Substitutions in a minibinder against a putative Yersinia tail fiber assembly protein

Target sequence: MTTYIYSAKNNAFFPVDYLDDYSHWDLSDAVEVSDGVAMEFMGGAPIGKVRAAGVDGHPCWTDKPPALPLSDDELASLARQYRDAFIVATDNMMVSDYSIDDIPLTSTQRTELTVTRAAYRSWPTLAGWPLIELPVIGESDKSRWLLIEAVNNGYVVPEWPPEFR

Starting binder, 86 residues: MDFKKLFKKLFKFARKQSKKGIEVVVEPPDGSKIKLRVKFKKGGSEITVVMPLSEKGLRISLPNPDGKIDPKAAAALIKSLFDFLR

Structure prediction before any mutation:
Amino acid sequence: MTTYIYSAKNNAFFPVDYLDDYSHWDLSDAVEVSDGVAMEFMGGAPIGKVRAAGVDGHPCWTDKPPALPLSDDELASLARQYRDAFIVATDNMMVSDYSIDDIPLTSTQRTELTVTRAAYRSWPTLAGWPLIELPVIGESDKSRWLLIEAVNNGYVVPEWPPEFR
Amino acid sequence: MDFKKLFKKLFKFARKQSKKGIEVVVEPPDGSKIKLRVKFKKGGSEITVVMPLSEKGLRISLPNPDGKIDPKAAAALIKSLFDFLR
Repeated sequence: MTTYIYSAKNNAFFPVDYLDDYSHWDLSDAVEVSDGVAMEFMGGAPIGKVRAAGVDGHPCWTDKPPALPLSDDELASLARQYRDAFIVATDNMMVSDYSIDDIPLTSTQRTELTVTRAAYRSWPTLAGWPLIELPVIGESDKSRWLLIEAVNNGYVVPEWPPEFR
Repeated sequence: MDFKKLFKKLFKFARKQSKKGIEVVVEPPDGSKIKLRVKFKKGGSEITVVMPLSEKGLRISLPNPDGKIDPKAAAALIKSLFDFLR
């Protein structure tokens, strides 16, 4: 039984049962794939590999492209820009009467906000910086509001550190 | 985490978004990351939502906004994704 089709142009799998929901995508190149193939290539990639379209229109594993090299100074500068973006996006939340949908922040939310901003401000002092993950926002249900509100205020959530190698 | 179960959830999420005029394509993993390509119906903007898997759950990145994306629409999408995966 075929559960998915694979489109090389889109390098993506589409569920057969829901194809009507993808009417704006060009799937004219799509091929049927066995469930075993879909499970393999929809699962975790082997170390150092990414999925790509093979010449036969089916998925294959290929080597990850290397990142463009950046100097230590360029990496540090970019890391500081990412730290500053979070601080800037949350600056307006620090006013005492800040509200979300006319509801003031709770004391718990204010603590989460200040603690997270402090973690961002101290992030450059941590071992391994700049090639360490940014401080976490929103992994628990309790802190997700902060990530969502930062994005609502224009925060661009970067991908950091680079994973190549 | 069971990628098959997660992908089934993400495809259902994509269907719910399609009913709102938001097309979501679930890309297979790239290393330990799951990517969603999102097209908002009118306006033509496309964003990529990257969900790096961590030991503490899914993380969300928006590594490639083109500056024309409405922040409120992006926040609403992320909220909907978290609510759906709860």

The site has two main patches. The binder's first helix and strand meet an aromatic region around target Y18, Y22 and W25. Its second helix lies against target L147, I148 and V151, while its fourth strand and the following loop run beside target V157 to E159. All structures and outcomes here are a model's predictions, plausible but never measured. Substitutions are always in the binder, and target residues are marked as such.

Trial 1. Q: I78, in the second helix, rests against target V151. What happens to binding with I78L? A: Predicted binding increases. L78 reaches target L147 as well as V151, so leucine's shape probably fits this hydrophobic patch better. I78L is carried forward.

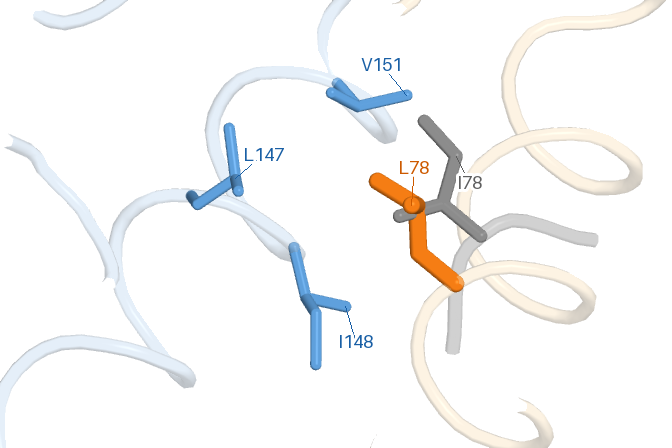
I78L is shown with target L147, I148 and V151, the old side chain gray, the new one orange and target residues blue. Each close-up shows one of several predicted models, with close polar atoms joined by dashes; the text counts only contacts that most of the models share.

Trial 2. Q: F11, in the first helix, now only grazes target P15, while loop residue S32 and third-strand P52 make no lasting contact. Would F11V, S32H and P52V together mature affinity? A: Yes, predicted affinity rises. The binder shifts, bringing V11 against target Y18, F7 against target P15 and Y18, and V26 into a backbone hydrogen bond with target Y22. H32 and V52 stay off the interface. The smaller valine may let the helix resettle, though its effect is not isolated. All three join the running best.

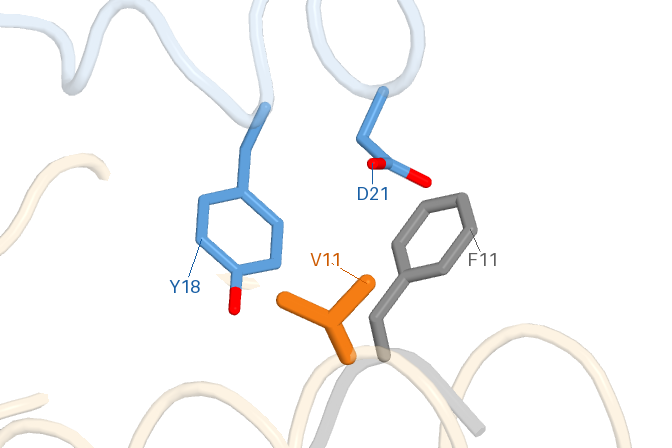
F11V is shown with target Y18 and D21, the old binder laid onto the new pose.

Trial 3. Q: R37, in the second strand, has no stable target partner in the running best. Does the binder bind better with R37Q? A: No, predicted binding is about the same. Q37 finds no partner either, suggesting that this charge matters little. R37 stays.

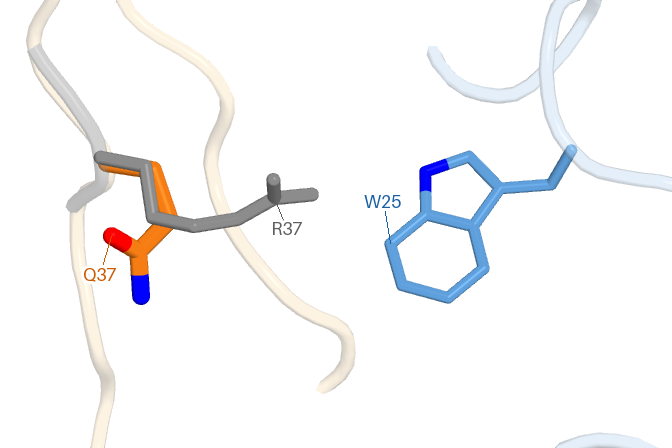
R37Q is shown with target W25.

Trial 4. Q: Loop residue I69 is off the interface. In the second helix, L78 touches target V151, and F82 touches target R144, L147 and I148. What follows from I69V, L78M and F82Y? A: Predicted binding decreases. V69 remains unengaged and M78 adds target L147, but Y82 loses target I148. A hydroxyl may suit this greasy patch poorly, or flexible methionine may cost more to hold still. None is kept.

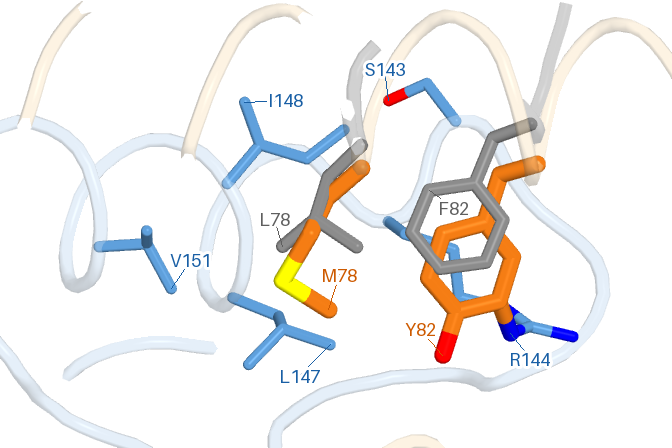
F82Y and L78M are shown with target R144, L147, I148 and V151.

Trial 5. Q: F7, in the first helix, lies against target P15 and Y18. Is F7L an affinity-maturing change? A: No, computed affinity stays flat. L7 keeps target P15 but loses Y18, so a smaller hydrophobic side chain seems sufficient. F7 stays.

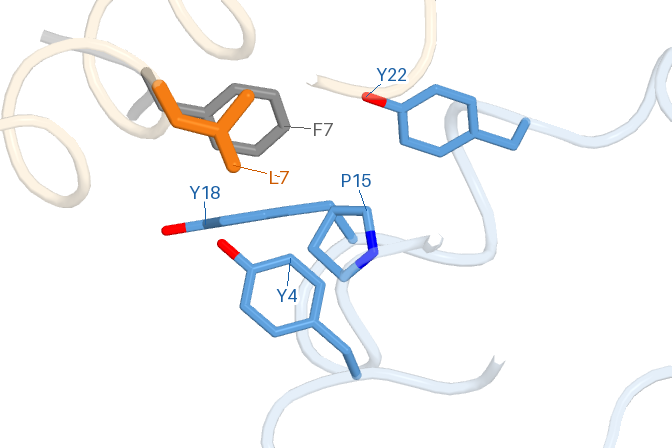
F7L is shown with target P15, Y18 and Y22.

Trial 6. Q: F7 touches target P15 and Y18. Fourth-strand S61 hydrogen-bonds to the backbone of target P158 and touches target E159, while P71 in the second helix meets target N152 and G154. Is binding better with F7L, S61P and P71L? A: No, it is predicted to be far worse. The model cannot place the binder reliably. Since F7L alone is tolerated, suspicion falls on the other two: proline at 61 removes hydrogen-bond donors and may distort the strand, while leucine at 71 may unsettle the helix. The set is dropped.

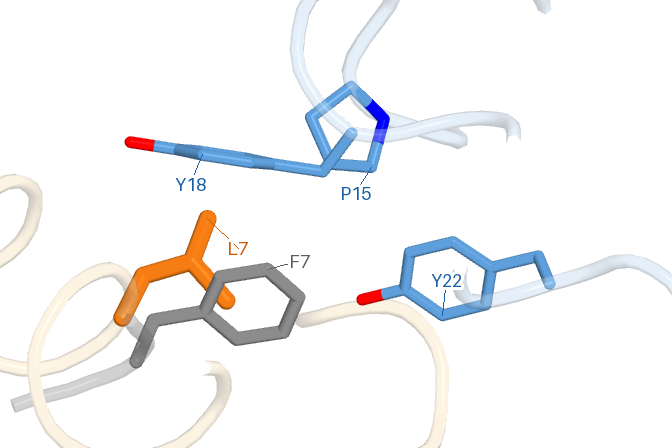
F7L is shown with target P15, Y18 and Y22.

Trial 7. Q: R86, the binder's last residue, brushes target K142 and S143. What does R86D do to binding? A: Predicted binding stays put. D86 forms a salt bridge with target R144 but sits near the negative target D141, so attraction and repulsion may cancel. R86 stays.

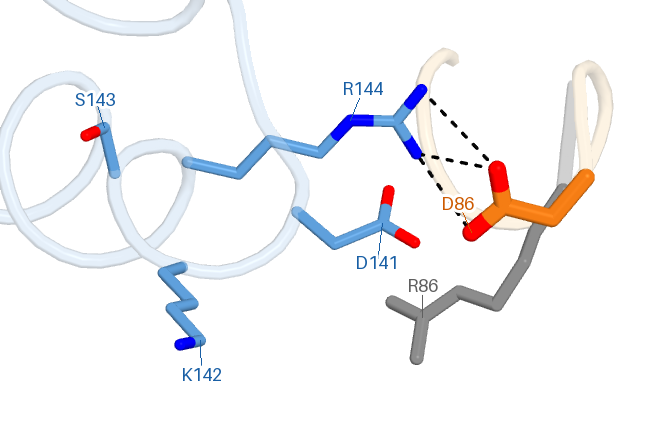
R86D is shown with target D141, K142, S143 and R144.

Trial 8. Q: V11 touches target Y18, second-helix A75 sits against target V151 and N152, and L78 also meets target V151. Would V11D, A75E and L78I mature affinity? A: No, they sharply erode predicted affinity. No dependable bound arrangement emerges. Putting carboxylates at two packing positions is probably costly because they must shed water, and L78I undoes an earlier gain. Their shares cannot be separated, and none is kept.

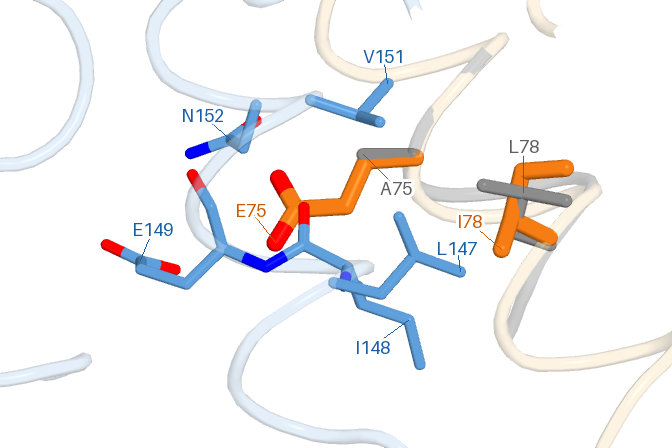
A75E and L78I are shown with target I148, V151 and N152, the variant laid onto the earlier design's pose.

Trial 9. Q: Loop residue K56 grazes target E139, second-helix K72 grazes target N152, and F82 covers target R144, L147 and I148. Does the binder do better with K56L, K72P and F82I? A: No, modelled binding is about the same. L56 has no lasting contact, and P72 still grazes target N152. I82 loses target L147, but L78 picks up target L147 and I148, perhaps compensating. The running best stands.

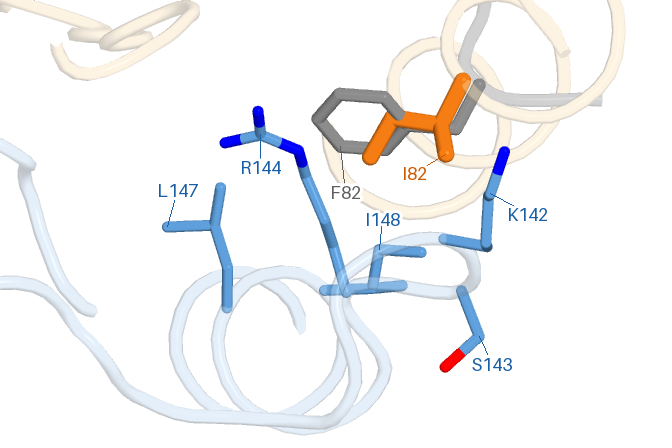
F82I is shown with target R144, L147 and I148.

Trial 10. Q: R86 lies at the fringe of target K142 and S143. Suppose we introduce R86K: what happens? A: Predicted binding holds steady. K86 keeps the positive charge and the same glancing contacts, which probably explains the result. It is not adopted.

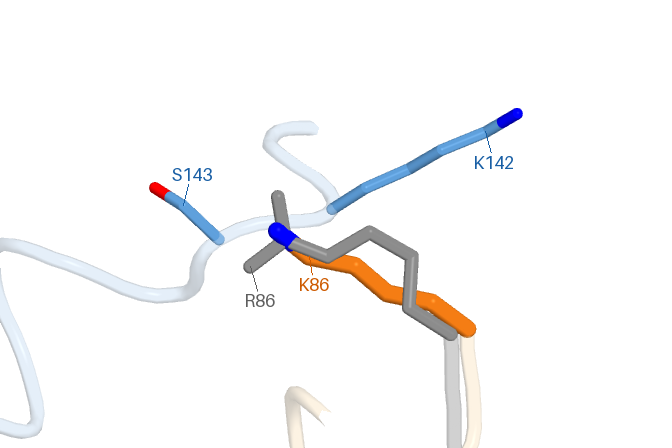
R86K is shown with target K142 and S143.

Trial 11. Q: First-strand V26 makes a backbone hydrogen bond to target Y22. Loop residue L62 touches target V157 and pairs with its backbone, and P71 meets target N152 and G154. Would V26T, L62W and P71L count as affinity maturation? A: No, computed affinity falls steeply. Both backbone bonds survive, W62 leans on target V151, and L71 keeps proline's partners. However, S61 loses its bond to target P158, and A75 loses target V151. Bulky tryptophan may crowd its neighbours, though P71L, shared with trial 6, is also suspect. All are discarded.

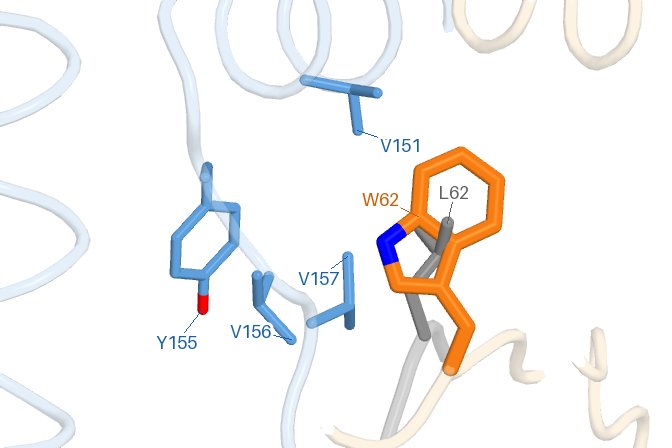
L62W is shown with target V151 and V157.

Trial 12. Q: A75 tucks its methyl group against target V151 and N152. Is binding better with A75I? A: No, the prediction is far worse. I75 touches target I148 and N152, while L78 loses target V151 and P71 loses target G154. The larger, branched side chain probably wedges the second helix out of its close fit. A75 stays.

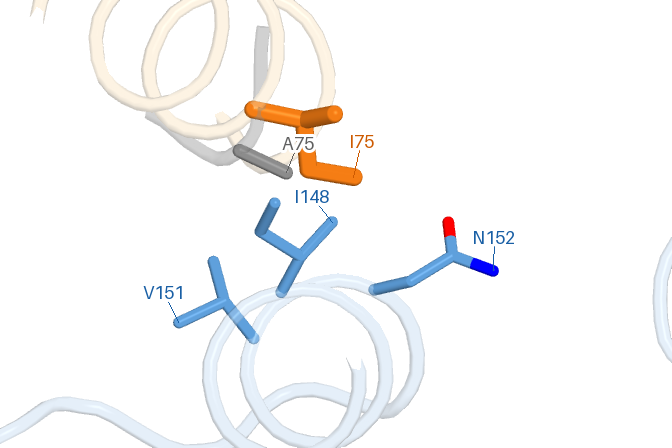
A75I is shown with target I148, V151 and N152.

Trial 13. Q: Loop residue D30 forms a salt bridge with target R51. How does binding respond to D30E? A: It is predicted to stay put. E30 keeps the bridge, so the loop apparently accommodates the extra methylene. D30 is retained.

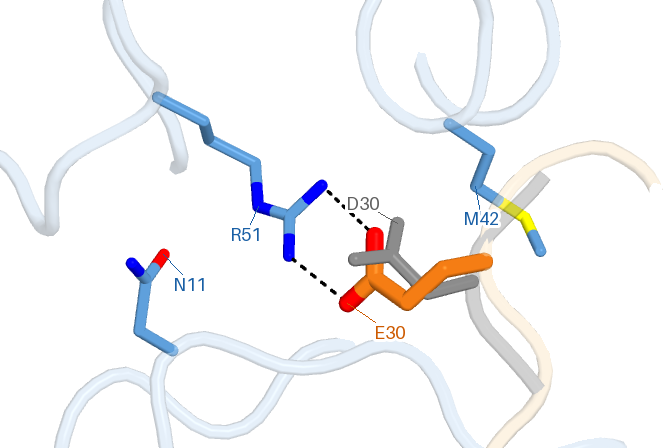
D30E is shown with target M42 and R51.

Trial 14. Q: P63, in the loop after the fourth strand, rests on target E159. Would P63V mature affinity? A: No, expected affinity is flat. V63 keeps that contact. Elsewhere L62 gains target V151 and V26 loses its bond to target Y22, possibly an even trade. P63 stays.

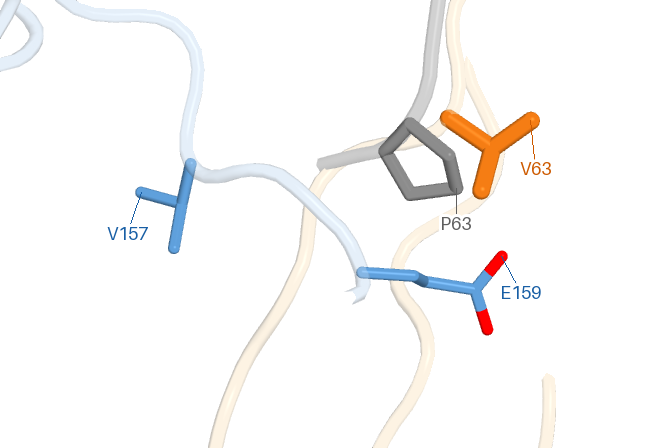
P63V is shown with target V157 and E159.

Trial 15. Q: A74, in the second helix, only skims target V151. Does A74M make a tighter binder? A: No, predicted binding is about the same. M74 also just skims it, suggesting that the added bulk lies outside the close fit. L62 and L78 gain hydrophobic contacts, while S61 loses its bond to target P158. A74 stays.

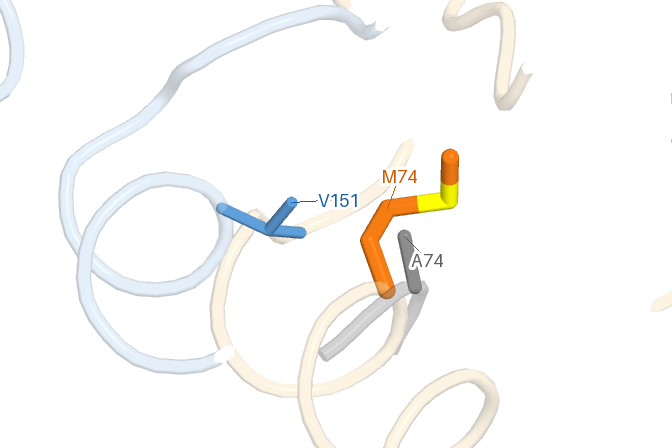
A74M is shown with target V151.

Trial 16. Q: F82 spans target R144, L147 and I148. What happens with F82L? A: Computed binding hardly moves. L82 gives up target L147, while L78 gains target L147 and I148. As in trial 9, these two binder positions seem able to share the patch. F82 stays.

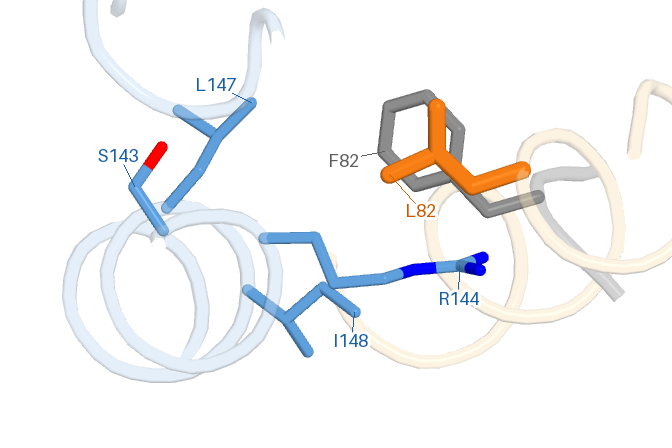
F82L is shown with target R144, L147 and I148.

Trial 17. Q: F7 touches target P15 and Y18, fourth-strand I60 sits against target L147, and K72 brushes target N152. Do F7Y, I60N and K72L mature affinity? A: No, predicted affinity erodes severely. Y7 keeps target P15 and trades target Y18 for a hydrogen bond to target Y22, while L72 remains peripheral. N60 hardly reaches target L147, and its neighbours R59 and S61 lose their bonds to the backbones of target L134 and P158. Losing a hydrophobic anchor plausibly loosens the strand, although I60N is not tested alone. None is kept.

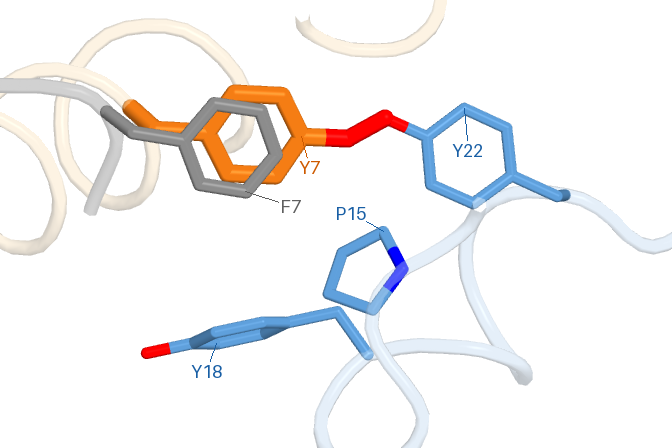
F7Y is shown with target P15, Y18 and Y22.

Trial 18. Q: V25, in the first strand, has no lasting target contact in the running best. Does the binder bind better with V25N? A: Yes, predicted binding is better. N25 makes only a glancing contact with target H24, too little to explain the gain. V25N is carried forward.

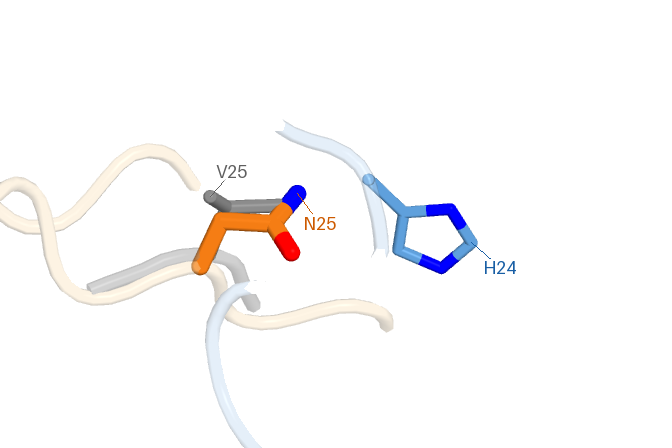
V25N is shown with target H24.

The best design overall comes from trial 18. It carries F11V, V25N, S32H, P52V and I78L, and is predicted to bind far better than the start, with a confidently modelled interface.

Final sequence: MDFKKLFKKLVKFARKQSKKGIEVNVEPPDGHKIKLRVKFKKGGSEITVVMVLSEKGLRISLPNPDGKIDPKAAAALLKSLFDFLR

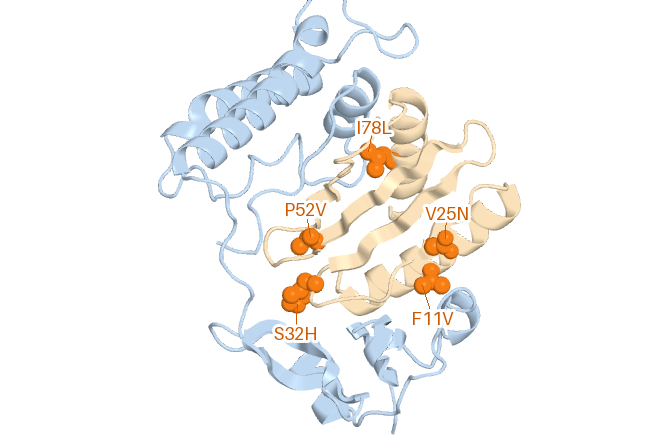
The final complex is shown with the target pale blue, the binder pale orange and the substituted side chains as orange spheres.

What, then, does this target want? Against target L147, I148 and V151, the predictions favor closely fitted hydrophobic side chains: small alanine at 75, leucine at 78, isoleucine at 60, and phenylalanine, leucine or isoleucine at 82. They favor keeping P71 and the hydrogen bonds from R59, S61 and L62 to the target backbone. Around target P15 and Y18, they favor phenylalanine or leucine at 7 and probably valine at 11. Asparagine at 25 helps for unclear reasons. Salt bridges join R15 to target D21, an acid at 30 to target R51, K33 to target E159 and E163, and R59 to target E133, whereas charge at 37 or 86 matters little. The clearest thing to avoid is branched bulk at 75. On the weaker evidence of combined substitutions, the predictions also disfavor acids at 11 and 75, asparagine at 60, proline at 61, tryptophan at 62 and leucine at 71.